Designing a minibinder against a dual specificity protein phosphatase family protein

Target sequence: MSKEKHGAPKFEYNYITDGIYIGTNLCCQTHFNGELKKKGIMADVSLEEEKIDSPFGAYFYAWIPVKNHTAPKQEQLEFGVLTLKNLVAMKQKIYLHCKNGHGRAPTMMAAYLIKTRGMSPANAEKFIKKQRPSIHLEPVQRKALIKFYKNHRA

Starting binder sequence: SLAERVREKFEELKKAFYEKGLGDKISFEVYDDPEDGRLYVRLTIPKDLLKTKDPEKRKERIELLDKFLQDNLEFLLKNGVFNITIKEN

A model of the two together, with the target as the first chain:
């Protein structure tokens, strides 16, 4: 069997909790995706450093750029979590993404669960992986979550 | 007007950060999109605004942004697109 080659991401996503979805960057190329709008998802939060979104039609867009295969800095985790908390409090459904939705976005979601529900980093990752089996956090991303947990427990 | 009310809220945020020596780095734009009739707001937060070596100053800046969103997000969402951009240095 030949090696599989990684291609461009496909449009796919999973519901995690609290109205927050995680998926690929194909939500937002020239406009905010109509399937997401039909579900009432109107907030776009991107961690993809490689490309800024064009989410016309969405109500809210936050761009918190994190280089692929790296961890968000602590201040980025803090800002992302406060952003997610405020959107959830306003009953907004949120599309949280990076390029593939495997590392950077799940790291931010884990930080949200740590802060809002007091989960350990391991339990937060398990919770997210149950909903989106394709996630794969890098060691540096897990390390950043351990630091965040020590400083930001609910 | 609505646009003037929105500008006033963001000027208050900018003023609060100016008092901490960072006002020149926060910018915002308020504009109407004539094609869809919505009021658009873009707030640009440079990455170094939140990146400080003093943990108490970082906490203070985060709490100020948190309170701004808590006080204003519903109003902003009902009336426009709120774009928050963190620029890399």
């Amino acid at each position: 069997m030949s090696k599989e080659k990684h291609g461009a991401p496909k449009f796919e996503y999973n519901y995690i909790t609290d109205g927050i979805y995680i998926g690929t960057n194909l939500c937002c190329q020239t406009h905010f995706n109509g399937e997401l709008k039909k579900k009432g998802i109107m907030a776009d939060v991107s961690l993809e450093e490689e490309k800024i979104d064009s989410p016309f039609g969405a109500y809210f867009y936050a761009w918190i750029p994190v280089k692929n295969h790296t961890a968000p800095k602590q201040e980025q985790l803090e800002f992302g979590v406060l952003t997610l908390k405020n959107l959830v409090a306003m009953k907004q459904k949120i599309y949280l993404h990076c390029k593939n939705g495997h590392g950077r976005a799940p790291t931010m979601m884990a930080a949200y669960l740590i802060k809002t529900r007091g989960m350990s980093p391991a339990n937060a990752e398990k919770f997210i992986k149950k909903q989106r089996p394709s996630i794969h956090l890098e060691p540096v991303q897990r390390k950043a979550l351990i630091k965040f947990y020590k400083n930001h427990r609910a | 007007s609505l646009a003037e009310r929105v500008r006033e809220k963001f000027e208050e945020l900018k003023k609060a950060f100016y008092e901490k020596g960072l006002g020149d780095k926060i910018s915002f734009e308020v504009y109407d999109d004539p094609e869809d009739g919505r009021l658009y707001v873009r707030l640009t937060i440079p990455k170094d605004l939140l990146k400080t070596k003093d943990p108490e100053k970082r906490k203070e800046r985060i709490e100020l942004l948190d309170k701004f969103l808590q006080d204003n997000l519903e109003f902003l969402l009902k009336n426009g697109v709120f774009n928050i951009t963190i620029k890399e240095n």

None of these binders has been made or tested; all structures and binding effects are predictions.

1. Q: Say we engineer p.Val81Ile/p.Ile84Asn/p.Glu88Ile into the binder. Gain, loss, or no real change in binding? A: A large predicted loss. Binder Ile84 lies against target Phe60, Ala62 and Phe79 and forms backbone hydrogen bonds with target Tyr61 and Trp63. Asparagine keeps only the Phe60 contact, probably because a polar amide suits this greasy patch poorly. Binder position 81 stays marginal, and Ile88 reaches target Gln76 and Phe79 without rescuing the candidate.

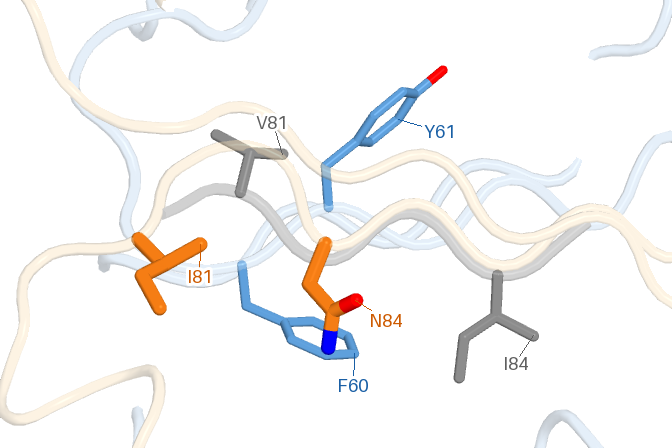
Replacements p.Ile84Asn/p.Val81Ile near target Phe60 and Tyr61, with the old binder laid onto the new pose, old side chains gray, new ones orange and target residues blue. These views use one predicted model apiece and draw its polar contacts as dashes; the text counts only contacts that most of the models share.

2. Q: Should we worry that p.Gln70Lys/p.Thr85Ile might wreck binding? A: No, it is predicted to enhance it. Binder Thr85 touches only target Trp63, whereas the more hydrophobic isoleucine spans both that ring and target Tyr61. Binder position 70 goes from grazing target Asn86 to forming a backbone hydrogen bond with it. Either replacement could be responsible, and both enter the parent sequence, the best design so far.

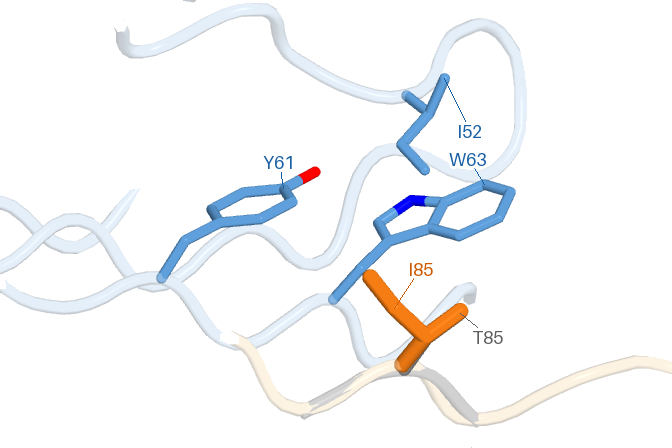
Replacement p.Thr85Ile beside target Ile52, Tyr61 and Trp63.

3. Q: Will the target be bound less tightly after p.Leu69His/p.Leu77Thr? A: Yes, far less tightly, by prediction. Binder Leu77 nestles among target Tyr59, Phe60, Met90 and Gln92, a cluster the shorter threonine hardly reaches. Binder His69 keeps target Asn86 and adds Phe79 and Thr83, yet a salt bridge and a hydrogen bond disappear elsewhere. Trading two leucines for polar residues likely weakens the helix's hydrophobic face.

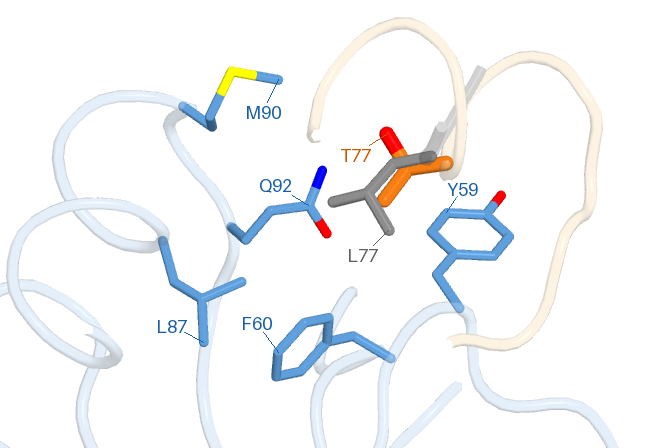
Replacement p.Leu77Thr among target Tyr59, Phe60, Met90 and Gln92.

4. Q: Suppose we introduce p.Asp66Gln/p.Leu77Val/p.Phe82Ile/p.Ile84Tyr. Gain, loss, or little change? A: A large computed loss, with a shifted pose. Binder positions 82 and 84 lose their backbone pairing with the target strand, and Tyr84 sits against target Pro55 and Tyr61, perhaps too bulky for isoleucine's place. Binder Gln66 drops the hydrogen bond to target Asn86, while Val77 retains only target Tyr59.

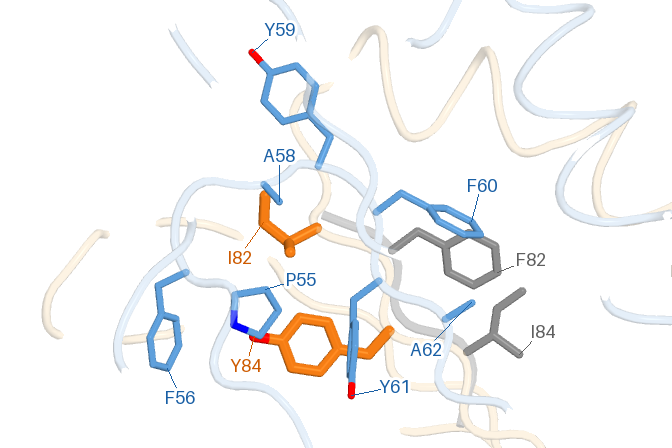
Replacements p.Ile84Tyr/p.Phe82Ile near target Pro55, Tyr59, Phe60 and Tyr61.

5. Q: Is there reason to fear that p.Lys47Ala/p.Leu77Met spoils binding? A: No, predicted binding improves. Long, flexible Met77 on the binder keeps all of leucine's partners and also reaches target Leu87, plausibly filling the cluster better. Binder Lys47 only brushes the target and alanine makes no lasting contact, though that replacement may still contribute. Both join the parent sequence.

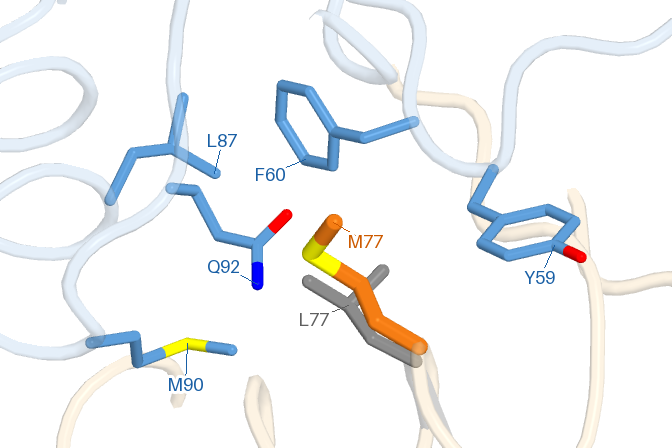
Replacement p.Leu77Met among target Tyr59, Phe60, Leu87, Met90 and Gln92.

6. Q: Will the hold on the target loosen after p.Lys51Leu/p.Ile85Val? A: Yes, it is predicted to loosen greatly. Binder Val85 keeps target Trp63 but exchanges Tyr61 for Ile52. Binder Leu51 settles against target Lys73 and Glu75, where lysine only skimmed Glu75. Elsewhere, contacts appear at target Phe56 and others vanish at Glu75, Phe79 and Leu82, suggesting a poorer seat on the target helix.

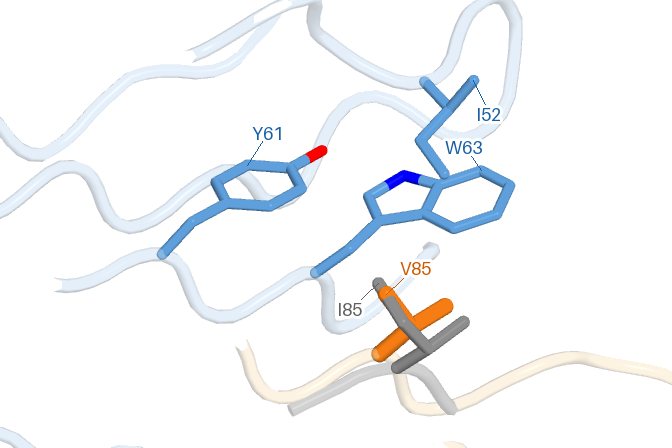
Replacement p.Ile85Val beside target Ile52, Tyr61 and Trp63.

7. Q: Say we build in p.Pro34Asp/p.Glu74Asp/p.Phe82Asp/p.Asn83Asp. Does binding rise, fall, or hold? A: It is predicted to fall sharply, and no reliable pose emerges. In the parent sequence, binder Phe82 pairs with the target strand and leans on target Phe60, so a charge there is a plausible culprit. Binder Glu74 and Asn83 touch target Met90 and Tyr61 respectively, while binder Pro34 has no steady partner.

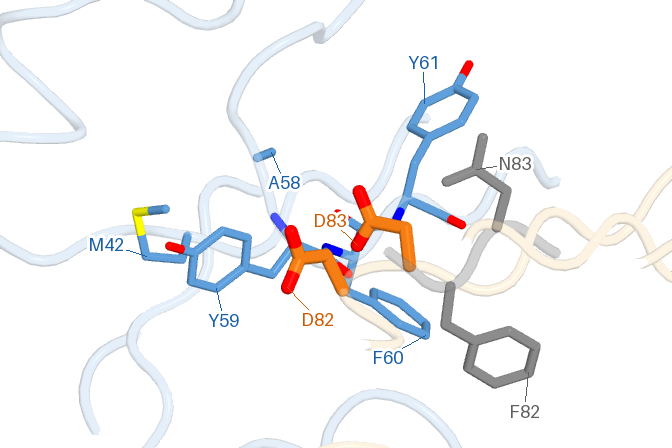
Replacements p.Phe82Asp/p.Asn83Asp laid onto the earlier pose, near target Tyr59, Phe60 and Tyr61.

8. Q: Should we be concerned that p.Asp66Leu/p.Phe82Asp could ruin binding? A: Yes, binding is predicted to worsen greatly. The candidate cannot be placed with confidence, so we reason from the old contacts. A leucine side chain cannot reproduce binder Asp66's hydrogen bond to target Asn86, and aspartate offers target Phe60 a charge in place of an aromatic ring.

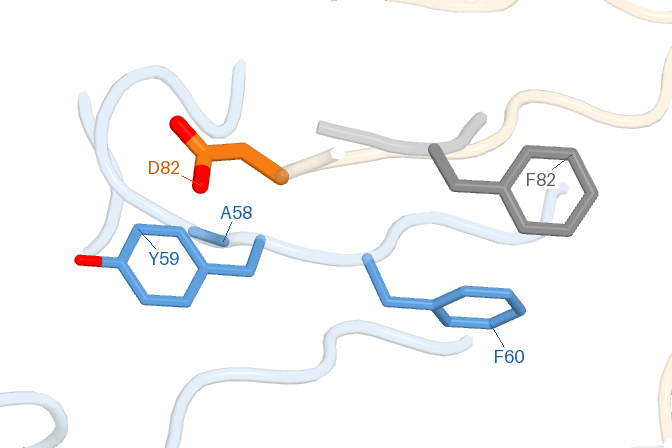
Replacement p.Phe82Asp laid onto the earlier pose, near target Ala58, Tyr59 and Phe60.

9. Q: Will the target be bound less tightly after p.Pro46Glu/p.Leu65Ile/p.Asn83Asp? A: No, more tightly, by prediction. Binder position 65 moves its packing from target Phe79 to Leu82, position 83 still touches target Tyr61, and position 46 stays out of contact. Some packing and a salt bridge are lost elsewhere, so the contacts do not explain the gain. All three replacements carry forward.

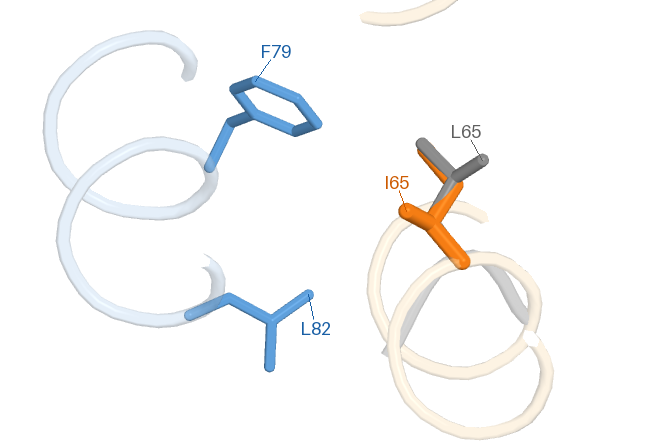
Replacement p.Leu65Ile beside target Phe79 and Leu82.

10. Q: Suppose we engineer p.Leu49Ile/p.Arg58Tyr/p.Ile84Leu/p.Ile86Val. Gain, loss, or no real change? A: A predicted gain. Binder Ile49 newly reaches target Phe79, and Tyr58 swaps arginine's salt bridge with target Glu78 for a hydrogen bond. Binder Leu84 and Val86 remain aliphatic and preserve the strand pairing, while binder Asp66 gains a salt bridge to target Lys85. A snugger fit along the target helix may explain it, though no replacement is isolated. All four enter the parent sequence.

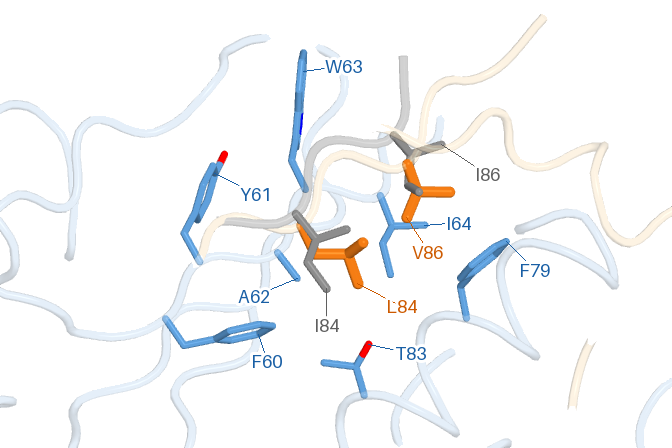
Replacements p.Ile84Leu/p.Ile86Val near target Phe60, Ala62, Trp63, Ile64 and Phe79.

11. Q: Should we worry that p.Arg38Pro/p.Leu84His might wreck binding? A: Yes, modelled binding is far worse. Binder His84 leaves target Phe60 and Ala62 for Ile52 and Tyr61 and loses its backbone hydrogen bonds, much as asparagine does. Binder Arg38 scarcely meets the target and proline has no steady contact, but it could disturb the binder's own strand.

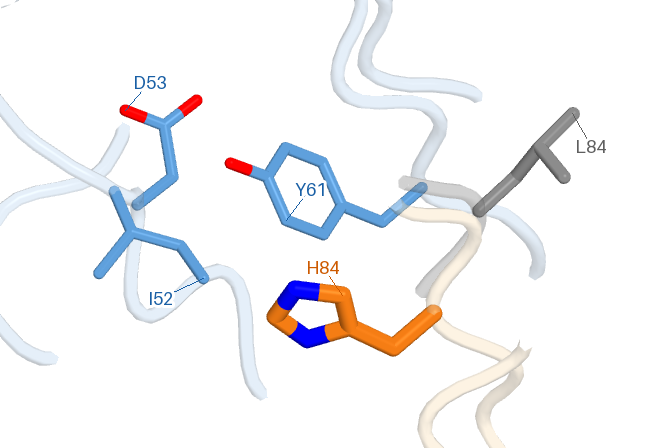
Replacement p.Leu84His near target Ile52, Asp53 and Tyr61, with the old binder laid onto the new pose.

12. Q: Does the grip weaken after p.Ala47Asn/p.Leu50Lys/p.Glu74Ile/p.Met77Tyr? A: Yes, it is predicted to weaken severely, leaving no trustworthy pose. Binder Leu50 rests on target Glu75 and Phe79, and lysine may suit that ring poorly. Rigid tyrosine may not fit where binder Met77 threads toward target Leu87. The replacements at peripheral binder position 47 and at 74, beside target Met90, could also matter.

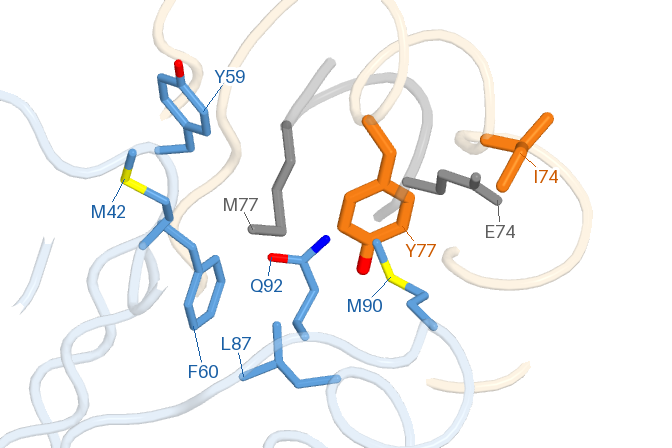
Replacements p.Met77Tyr/p.Glu74Ile laid onto the earlier pose, near target Tyr59, Phe60, Leu87 and Met90.

13. Q: Say we try p.Ile45Phe/p.Lys51Ser/p.Asp66Ser/p.Gly80Ile. Gain, loss, or much the same? A: A large predicted loss, with the pose uncertain. Serine cannot keep binder Asp66's salt bridge to target Lys85, and may fall short of target Glu75, which binder Lys51 touches. Added bulk might also crowd binder position 45, against target Phe79, or strain the binder loop at Gly80.

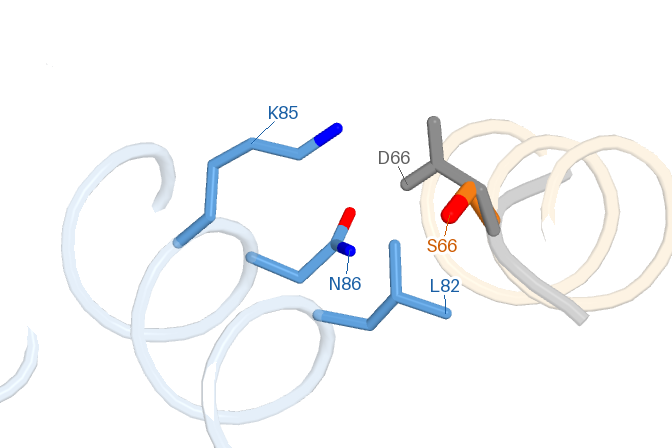
Replacement p.Asp66Ser laid onto the earlier pose, near target Leu82, Lys85 and Asn86.

14. Q: Is there reason to fear that p.Leu69Thr/p.Gly80Glu harms binding? A: Yes, a steep decline is predicted. Binder Leu69 covers target Leu82 and Asn86, whereas threonine only grazes Asn86, and nearby binder Ile62 and Asp66 lose contacts too. Threonine is probably too short, and it is also less comfortable in a helix. Binder position 80 remains at the fringe of target Tyr59.

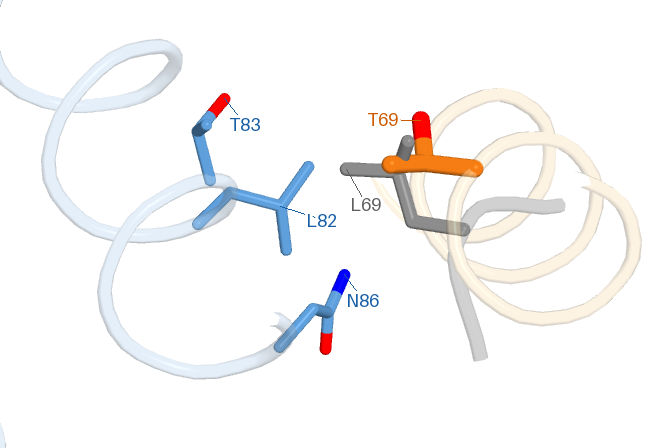
Replacement p.Leu69Thr beside target Leu82, Thr83 and Asn86.

15. Q: Will the target be held less tightly after p.Asp83Trp/p.Glu88Tyr? A: Yes, much less tightly in the prediction. Binder Tyr88 still touches target Lys73 but lacks the charge for glutamate's salt bridge. Binder Trp83 keeps target Tyr61 and adds Ile52. The extra aromatic surface apparently does not repay the removal of two acidic groups.

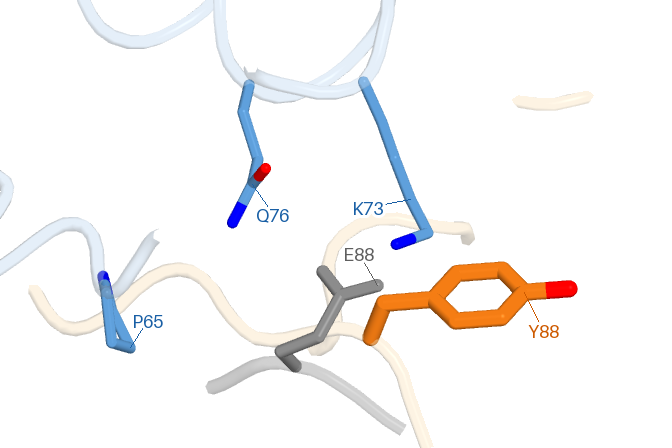
Replacement p.Glu88Tyr near target Pro65, Lys73 and Gln76.

16. Q: Suppose we make p.Asp66Thr/p.Asp83Asn. Gain, loss, or no real change? A: A predicted loss. Binder Asp66 lies on target Leu82, pairs with the charge of Lys85 and hydrogen-bonds to Asn86, while threonine keeps only faint contact. Binder position 83 returns to its starting residue and still meets target Tyr61, making position 66 the likelier cause.

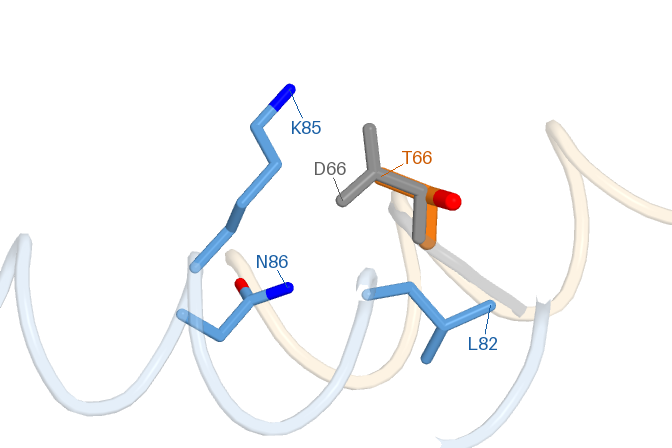
Replacement p.Asp66Thr beside target Leu82, Lys85 and Asn86.

17. Q: Should we worry that p.Ile49Leu/p.Leu73Tyr might undo binding? A: Yes, computed binding is far poorer. Binder Leu73 fits among target Phe60, Asn86, Leu87 and Met90. Tyrosine loses the last two, suggesting that its ring is too large to settle in. Binder position 49 also gives up target Phe79 on returning to leucine.

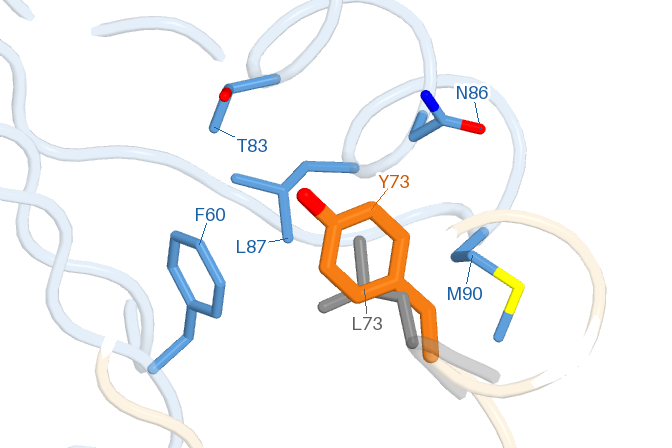
Replacement p.Leu73Tyr among target Phe60, Asn86, Leu87 and Met90.

18. Q: Will binding be weaker after p.Asp66Leu/p.Glu74Asp/p.Phe82Pro/p.Val86Ile? A: Yes, far weaker by prediction, with no dependable pose. Proline lacks the backbone amide hydrogen that binder Phe82 can use in pairing with target Tyr59 and Tyr61, and leucine cannot supply binder Asp66's polar links. These seem likelier causes than shortening binder Glu74 beside target Met90 or restoring binder Ile86 beside target Ile64.

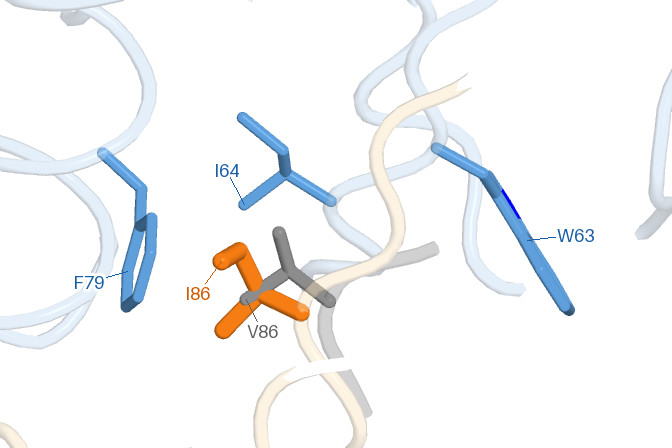
Replacement p.Val86Ile laid onto the earlier pose, near target Trp63, Ile64 and Phe79.

The best design is candidate 10, which also carries the replacements of candidates 2, 5 and 9. It is predicted to be far better than the start, and its interface is modelled with confidence.

Final binder sequence: SLAERVREKFEELKKAFYEKGLGDKISFEVYDDPEDGRLYVRLTIEADILKTKDPEKYKERIELIDKFLKDNLEFLMKNGVFDLIVKEN

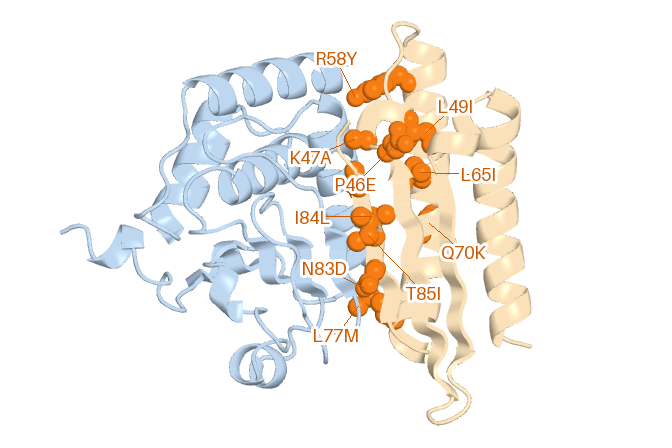
The final complex, with the target pale blue, the binder pale orange and side chains that differ from the start as orange spheres.

So what does this target want? The predictions favor a binder strand whose positions 82, 84 and 86 pair with the backbone of target Tyr59, Tyr61 and Trp63. They favor phenylalanine at 82, leucine or isoleucine at 84, isoleucine at 85, and valine or isoleucine at 86, together covering the target's aromatic surface.

On the binder helix, they favor leucines at 69 and 73 and methionine at 77, against the patch running from target Leu82 to Phe60 and Leu87. Binder Ile45, Ile49, Leu50 and Ile65 surround target Phe79. The favored polar pairings are binder Asp66 with target Lys85 and Asn86, binder Tyr58 with target Glu78, and binder Glu88 with target Lys73.

The predictions disfavor binders with polar or aromatic residues at 84, histidine or threonine at 69, tyrosine at 73 or 77, or short side chains at 77, as well as those that give up Asp66, Phe82 or Glu88. Because every candidate combines replacements, each single-position preference remains an inference.